# Editing a nanobody against a bacterial oxidoreductase domain protein

The target was a bacterial pyridine nucleotide-disulphide oxidoreductase dimerisation domain-containing protein.

Target sequence: MLEAKGKRLGFLKSDERVVPRVTFVAPEVASVGMTADEAKKRFKKALVGRYHVASLGRAATDNGRFGLVKIVAHPTTRKVLGCHMLSEHAGEMVHEAALAIHLGATVDKVASLIHAYPTWSEAVVAAASACVLE

Starting nanobody, numbered sequentially rather than by an antibody scheme: QVQLVESGGGLVQSGDSLRLSCTASGRLSDLNIVGWYRQAPGKRRELVADIFNDGYTDYADSVKGRFTISRDNTKDTVYLQMNSLKPEDTAVYYCNAYNFILGSDYWGKGTQVTVSS

Co-folded model of the target and the binder:
């Protein structure tokens, strides 16, 4: 039986304690929280930021030439609701995005991070900075 | 699976108050958004009010100032206090909860509210 209303995260277990999982293909795929479509449906609008990973200096040194990071945030509070990524380092970035969501961080807070932690990705910061109302 | 059970619906007169309850089978604090939707006959289901796990609330324009959503994590329950009810508030009211980690929502079975003039 497939879930009619929920998202599937690859081959995740059916337990409600399922955390985001990293696929072991290159590039990695990772996701947490609401999609832009879900947020728009519930709140009428959403802040959505997109950044193509190929523009990163680190991606050039790691030979990672493509990918996308998408951040979804609440239209009024600007709090991060979700993050969806296709990137060579998606597994590391998804945990940081999950923490931002858990702590109730706004896209402005995320965008203001300047290499504060080794695992924060410039791509996540860039996507947060690129948020526009949709 | 989280189960949501609504209660508190009924028949009331215009101007009356009513309080709906939505009790979660698990810890309410694990549900990032809990909200109330309503659906009148022949109409689309519409969002009435949301409460986030940090306490932020939002309301449909049609109910602002009359309805208040609140939560009690010790009882794993979310409330919708409905004051100054109008016949146009007549609908089945559904509880909905969204879990950010699972990326999915859950629905209760609904409770009928009928407001006579």
């Amino acid at each position: 039986m497939l879930e009619a209303k929920g998202k599937r995260l690859g081959f995740l277990k059916s337990d409600e304690r399922v955390v985001p999982r990293v696929t072991f293909v290159a590039p990695e795929v990772a996701s947490v929280g609401m999609t832009a479509d879900e947020a728009k449906k519930r709140f009428k609008k959403a802040l959505v930021g997109r950044y193509h990973v190929a523009s990163l200096g680190r991606a050039a040194t790691d030979n990672g030439r493509f990918g996308l990071v998408k951040i979804v945030a609440h239209p009024t509070t600007r709090k991060v609701l979700g993050c969806h990524m296709l990137s060579e380092h998606a597994g590391e970035m998804v945990h940081e995005a999950a923490l931002a969501i858990h702590l109730g961080a706004t896209v402005d807070k995320v965008a203001s991070l300047i290499h504060a932690y080794p695992t924060w990705s410039e791509a996540v910061v860039a996507a947060a900075s690129a948020c526009v109302l949709e | 699976q989280v189960q949501l059970v609504e209660s508190g619906g009924g028949l009331v007169q215009s101007g009356d108050s009513l309080r709906l309850s939505c009790t979660a089978s698990g810890r309410l604090s694990d549900l990032n958004i809990v909200g109330w939707y309503r659906q009148a006959p022949g109409k689309r289901r519409e969002l009435v009010a949301d409460i986030f796990n940090d306490g932020y609330t939002d309301y449909a324009d049609s109910v602002k100032g009359r309805f208040t959503i609140s939560r009690d994590n010790t009882k794993d329950t979310v409330y919708l206090q409905m004051n100054s009810l109008k016949p146009e508030d007549t609908a089945v009211y559904y509880c909905n909860a969204y879990n950010f980690i699972l990326g999915s929502d859950y629905w209760g079975k609904g409770t009928q509210v009928t407001v006579s003039s």

All structures and binding changes were computed, not measured, and reflect how a model judged each variant's interface.

## Round 1: F52→L

The first edit was F52→L in the binder's CDR2, where the phenyl ring had rested against target F43 and H74. The calculation strongly disfavored it, and the starting design remained the reference. The variant could not be placed reliably on the target. Leucine is also hydrophobic, so the loss probably concerned shape: a flat ring may fit these aromatic neighbours better than a shorter, branched chain.

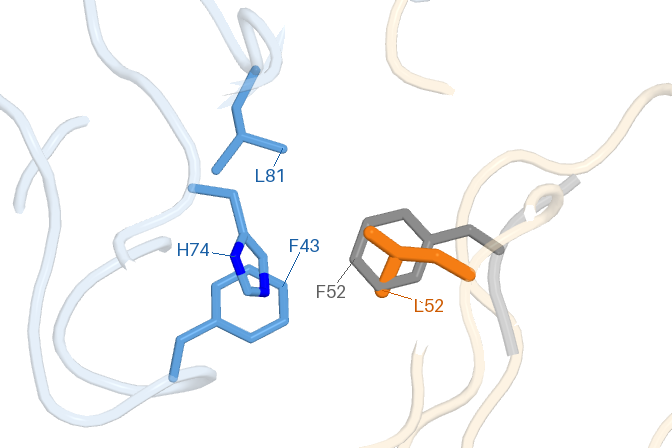
F52→L near target F43, H74 and L81, with the old side chain gray, the new one orange and target residues blue. Here and below, any dashes link polar atoms that lie close in one sampled model; the description keeps to bonds found in a majority of the models.

## Round 2: G35→E, I101→T and S104→T

This round combined G35→E in CDR1 with I101→T and S104→T in CDR3. Binder G35 had grazed target R42, binder I101 had grazed target V32, and binder S104 had no lasting partner. The set was predicted to destabilize the complex greatly and was dropped. No dependable binding mode emerged. Glutamate may have crowded the residues around target R42, or threonine at 101 may have been too polar, but the effects could not be separated.

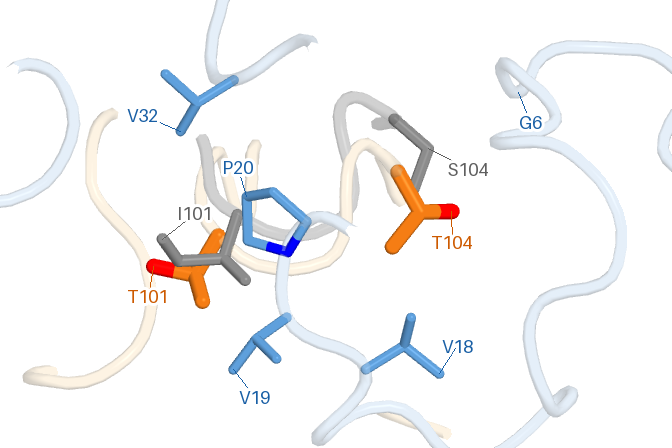
I101→T and S104→T laid onto the reference pose, near target V18, V19, P20 and V32.

## Round 3: G103→R

The edit G103→R replaced a CDR3 glycine that had lightly brushed target G33 and E38. It was heavily disfavored by the calculation, and glycine stayed. The model found no convincing arrangement of the chains, perhaps because the loop passed too close to the target to accommodate a long side chain.

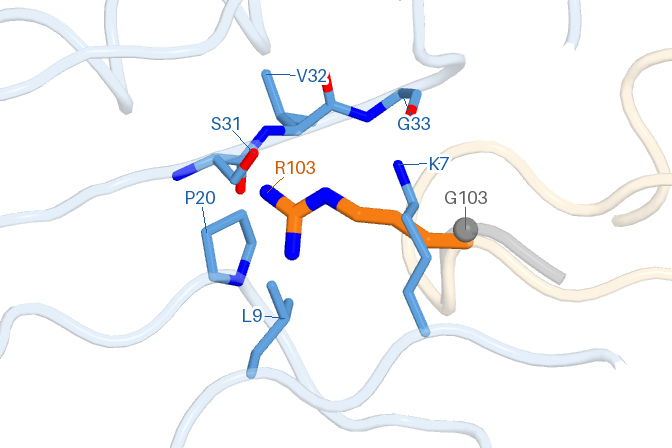
G103→R superimposed on the reference pose, with target S31, V32 and G33 among the residues drawn.

## Round 4: F100→Y

In CDR3, F100→Y added a hydroxyl to a residue that had packed against target G33, M34, L81 and I101 while sharing a backbone hydrogen bond with that glycine. A large destabilization was predicted, so the reference stood. The variant's position was uncertain. The hydroxyl likely demanded both extra room and a polar partner in a mostly hydrophobic pocket.

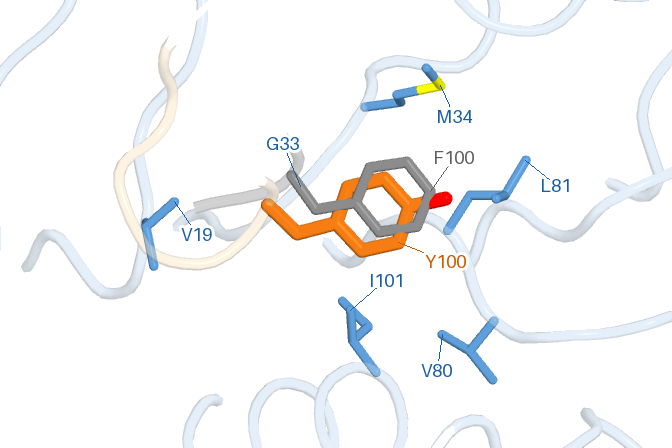
F100→Y beside target G33, M34, L81 and I101.

## Round 5: D54→T, F100→R and S104→R

The edits D54→T, F100→R and S104→R came together. In the binder, D54 of CDR2 had formed a salt bridge with target K79, F100 had occupied the hydrophobic pocket, and S104 had made no consistent contact. The calculation strongly disfavored the combination, which was discarded. It yielded no trustworthy complex. Removing a salt bridge and putting charge into a nonpolar pocket were both plausible costs.

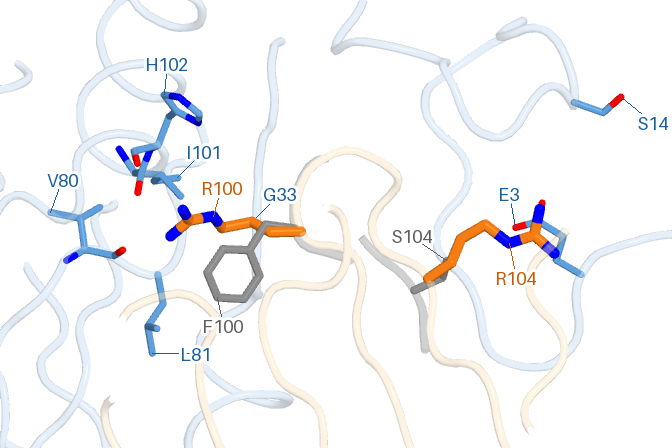
F100→R and S104→R laid onto the reference pose, with target residues including G33, L81, I101 and H102.

## Round 6: D54→N

The edit D54→N exchanged the binder carboxylate paired with target K79 for a neutral amide. This was predicted to destabilize the complex severely, and aspartate was retained. No reliable contacts could be assigned. Because asparagine is nearly the same size as aspartate, the result suggested that the negative charge mattered.

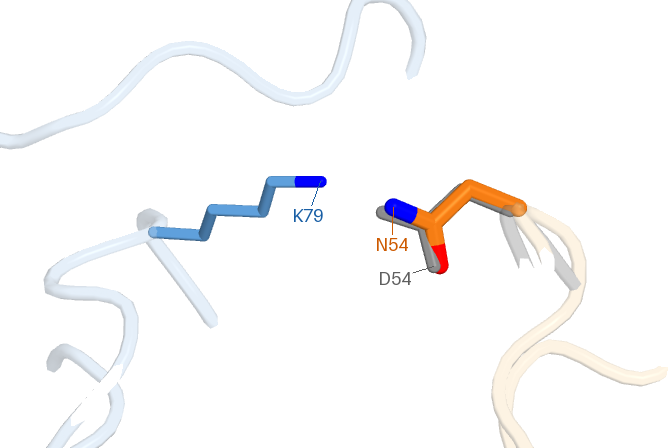
D54→N overlaid on the reference pose beside target K79.

## Round 7: F52→Y

With F52→Y, the binder ring lying against target F43 and H74 gained a hydroxyl. The calculation disfavored this by a wide margin, leaving the reference unchanged. The model could not settle on a placement. Together with round 1, this suggested a closely fitted site that suited a phenyl ring but had little tolerance for a polar extension.

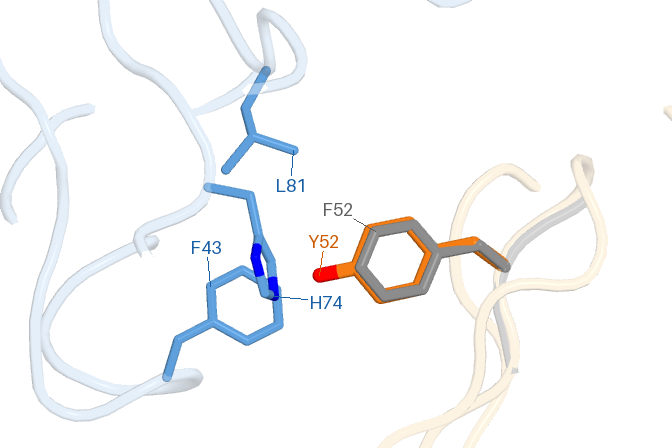
F52→Y laid onto the reference pose near target F43, H74 and L81.

## Round 8: D54→E

The edit D54→E lengthened the binder's salt-bridge partner for target K79 by one methylene group. It was disfavored by the calculation and was not kept. E54 still lay against the lysine, but the salt bridge was gone. Keeping the charge appeared less costly than removing it, although the longer chain probably placed the carboxylate poorly.

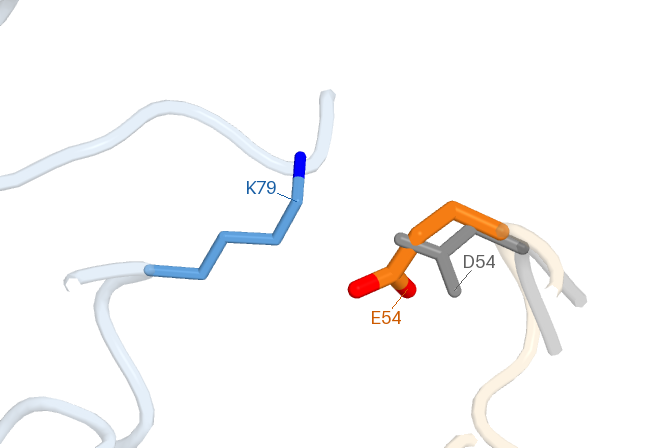
D54→E next to target K79.

## Round 9: N32→D, I101→L and D105→E

Here N32→D in CDR1 accompanied I101→L and D105→E in CDR3. Binder N32 and D105 had lacked regular partners, and binder I101 had only skimmed target V32. The set was predicted to stabilize the complex and became the reference.

Binder L101 now packed against target A98, and binder E105 formed a salt bridge with target R42. Binder D32 made no lasting contact, while F100 lost its packing against target G33. Leucine's different branching and glutamate's longer reach may both have helped, but no edit was tested alone.

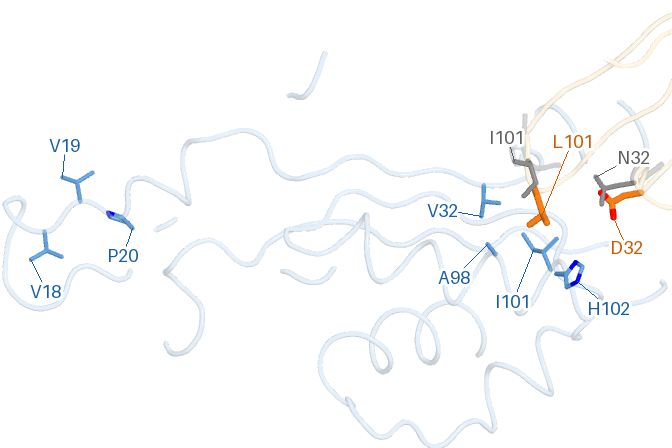
I101→L and N32→D, with target residues including V32, A98, I101 and H102.

## Round 10: Y56→K

The CDR2 edit Y56→K replaced a ring that had leaned on target H74, T76 and T77. The calculation strongly disfavored it, so tyrosine stayed. No well-defined complex was obtained. Lysine probably could not replace the ring's broad packing surface, and its charge may have been unwelcome near target K79.

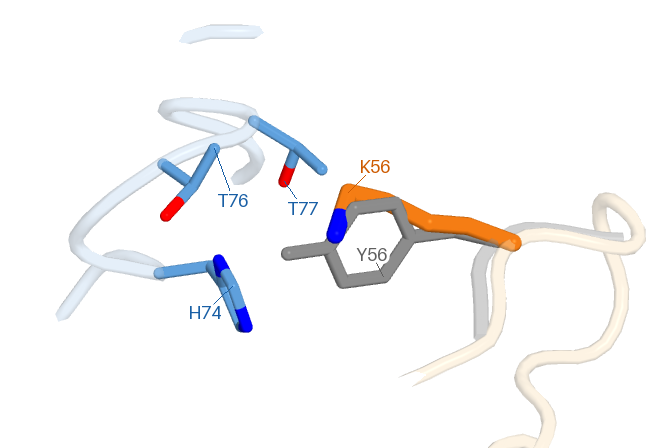
Y56→K superimposed on the reference pose near target H74, T76 and T77.

## Round 11: G103→S

The edit G103→S gave a small polar side chain to a CDR3 position that had no persistent target contact in the current reference. The calculation favored it, and it was carried forward. Binder S103 formed a hydrogen bond to the backbone of target G33. Unlike the arginine of round 3, serine was apparently compact enough to fit while reaching a backbone partner.

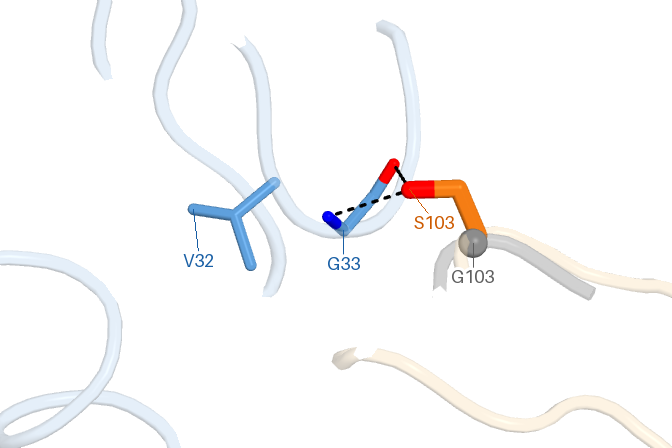
G103→S beside target V32 and G33.

## Round 12: I33→G

In CDR1, I33→G removed a side chain that had packed against target M34 and R42. The predicted destabilization was large, and isoleucine was kept. The variant had no reliable docked position. Glycine likely left a gap in the interface and may also have loosened the loop.

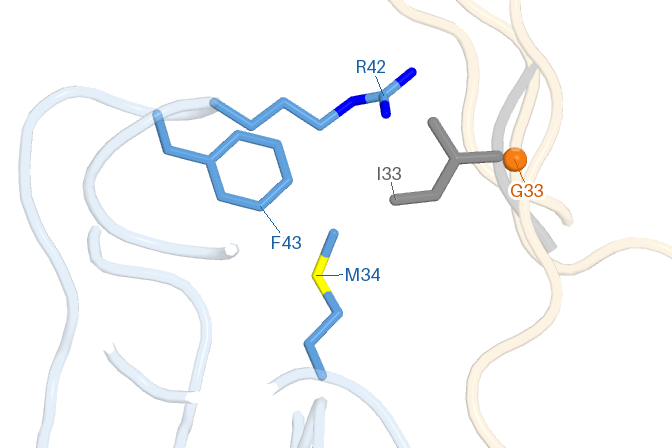
I33→G laid onto the reference pose near target M34, R42 and F43.

## Round 13: D50→Y, Y56→E and F100→V

This round joined D50→Y and Y56→E in CDR2 with F100→V in CDR3. D50 had formed a salt bridge with target R42, and Y56 had touched target H74 and T77. F100 had hydrogen-bonded to the target G33 backbone and packed against target M34, L81 and I101. The calculation heavily disfavored the set, and it was dropped.

The modelled binder took a different pose. Its Y50 contacted target F66, G67, L68 and L86, with hydrogen bonds to the G67 and L68 backbones. Binder E56 touched target L68 and formed a salt bridge with target R50, while binder V100 met target S31. These contacts apparently could not compensate for disturbing several original anchors at once.

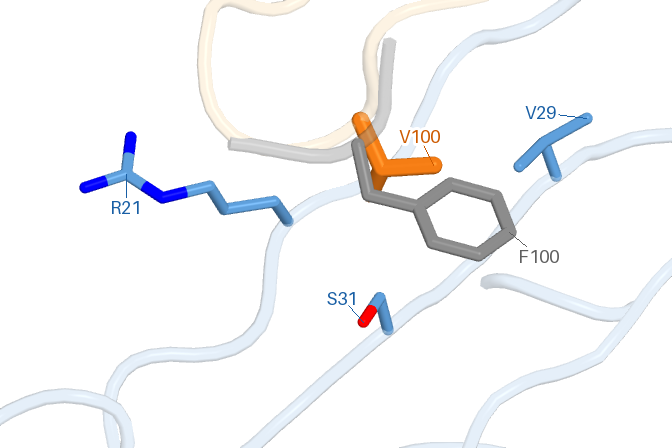
F100→V with the old binder laid onto the new pose, near target R21, V29 and S31.

## Round 14: F100→L

The edit F100→L put an aliphatic side chain at the binder position that had contacted target M34, L81 and I101 and bonded to the target G33 backbone. It was predicted to stabilize the complex and entered the reference.

L100 preserved those interactions and regained packing against target G33, although binder I33 lost contact with target R42. Considering the result for tyrosine, the pocket seemed to prefer a compact hydrophobe, which may have let the loop sit more snugly.

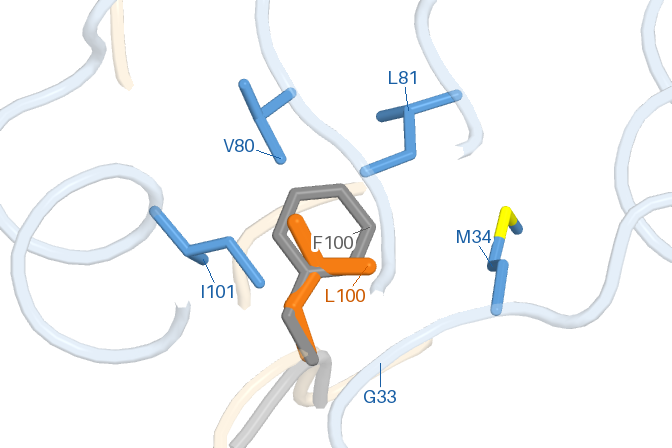
F100→L among target G33, M34, V80, L81 and I101.

## Round 15: F52→W, Y98→S and L100→E

The binder edits were F52→W, Y98→S and L100→E. F52 had touched target F43 and H74, and L100 had filled the hydrophobic pocket. Y98, in CDR3, had packed against target M34 and E38 and hydrogen-bonded to the latter. The combination was strongly disfavored by the calculation and set aside. No credible placement resulted. An oversized ring, lost tyrosine contacts and a buried charge could each have contributed.

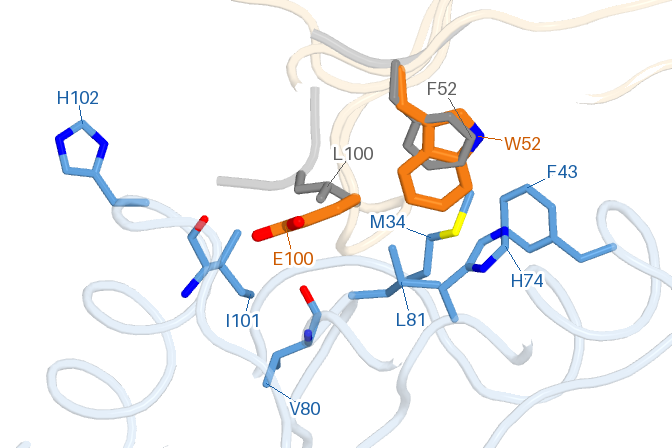
L100→E and F52→W overlaid on the reference pose, near target M34, F43, H74, L81 and I101.

## Round 16: S103→Y

The edit S103→Y enlarged the binder residue that had nestled against target G33 and hydrogen-bonded to its backbone. It was predicted to destabilize the complex greatly, so serine remained. The binding geometry was unresolved. Tyrosine also carries a hydroxyl, but much farther out, and like arginine it was probably too bulky here.

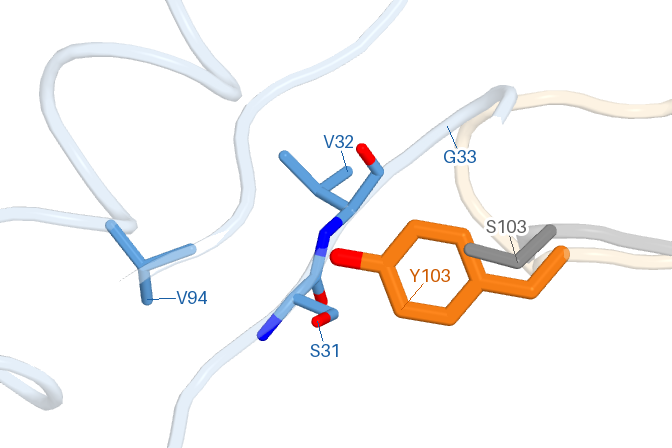
S103→Y laid onto the reference pose near target S31, V32, G33 and V94.

## Round 17: I33→W, Y56→Q and L101→I

This variant carried I33→W, Y56→Q and L101→I. Binder I33 had touched target M34, binder Y56 had covered target H74, T76 and T77, and binder L101 had met target A98, I101 and H102. The calculation sharply disfavored the set, and the reference held. The new contacts could not be established. Crowding by tryptophan, loss of the tyrosine ring and the return to a β-branched residue were all possible causes.

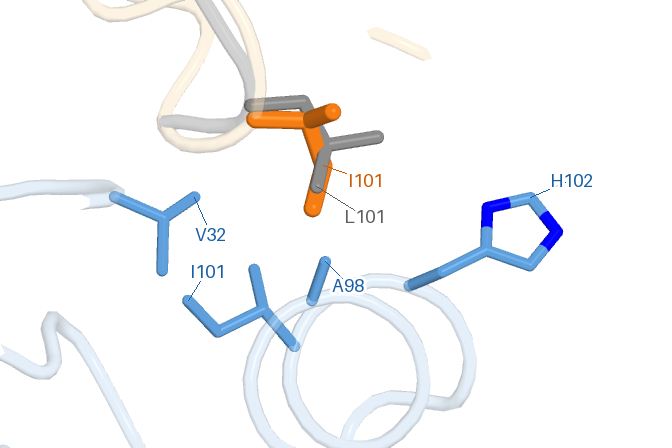
L101→I beside target V32, A98, I101 and H102.

## Round 18: D50→N

The edit D50→N neutralized the CDR2 residue that had formed a salt bridge with target R42. A severe destabilization was predicted, and aspartate was kept. The model gave no dependable complex. As at binder position 54, an amide of similar shape apparently could not stand in for a charge.

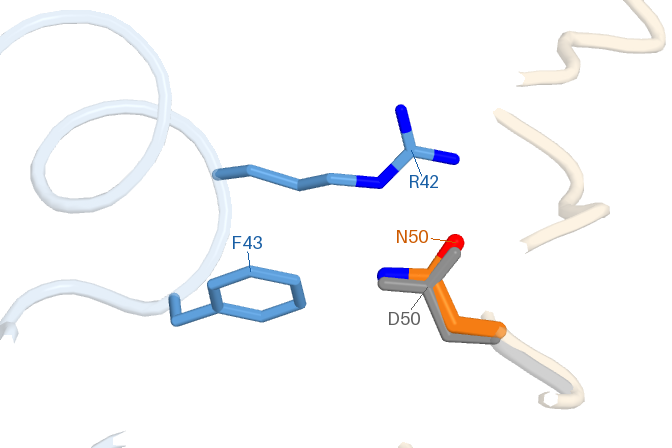
D50→N superimposed on the reference pose near target R42 and F43.

## The final design

The best design was the reference from round 14, carrying N32→D, F100→L, I101→L, G103→S and D105→E. The calculation strongly favored it over the start, and its interface was predicted with confidence.

Final sequence: QVQLVESGGGLVQSGDSLRLSCTASGRLSDLDIVGWYRQAPGKRRELVADIFNDGYTDYADSVKGRFTISRDNTKDTVYLQMNSLKPEDTAVYYCNAYNLLLSSEYWGKGTQVTVSS

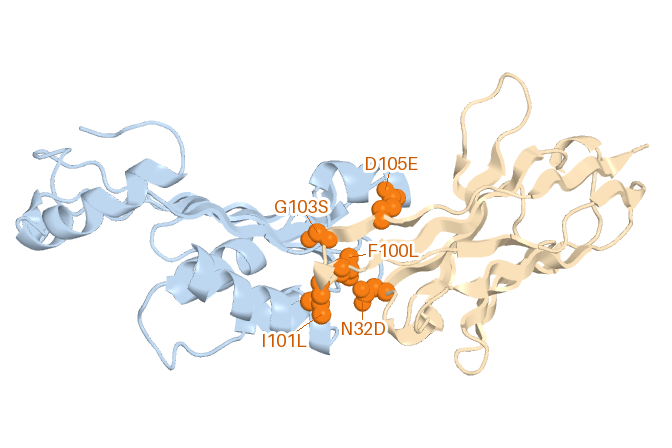
The whole final complex, with the target pale blue, the binder pale orange and side chains that differ from the start as orange spheres.

## What the predictions favored against this target

The predictions favored short acidic side chains at binder positions 50 and 54, paired with target R42 and K79. Binder Y37, L47, N96 and E105 also surrounded R42. The first three were never edited, and E105, which also lay near the like charge of target E38, was introduced only in combination.

For packing, they favored phenylalanine at binder position 52 against target F43 and H74, tyrosine at 56 over target H74, T76 and T77, and isoleucine at 33 against target M34. Binder Y98 engaged target M34 and E38, though its contribution was not isolated.

Further along CDR3, they favored leucine at 100 in the hydrophobic pocket and a small hydrogen-bonding serine at 103, both tied to the target G33 backbone. Leucine at 101, against the target helix bearing A98, I101 and H102, belonged to a favored combination.

The predictions argued against neutralizing either CDR2 aspartate at the interface, lengthening the one at 54, adding a hydroxyl to a ring at 52 or 100, stripping packing surface from 33, 52 or 56, and placing a bulky residue at 103.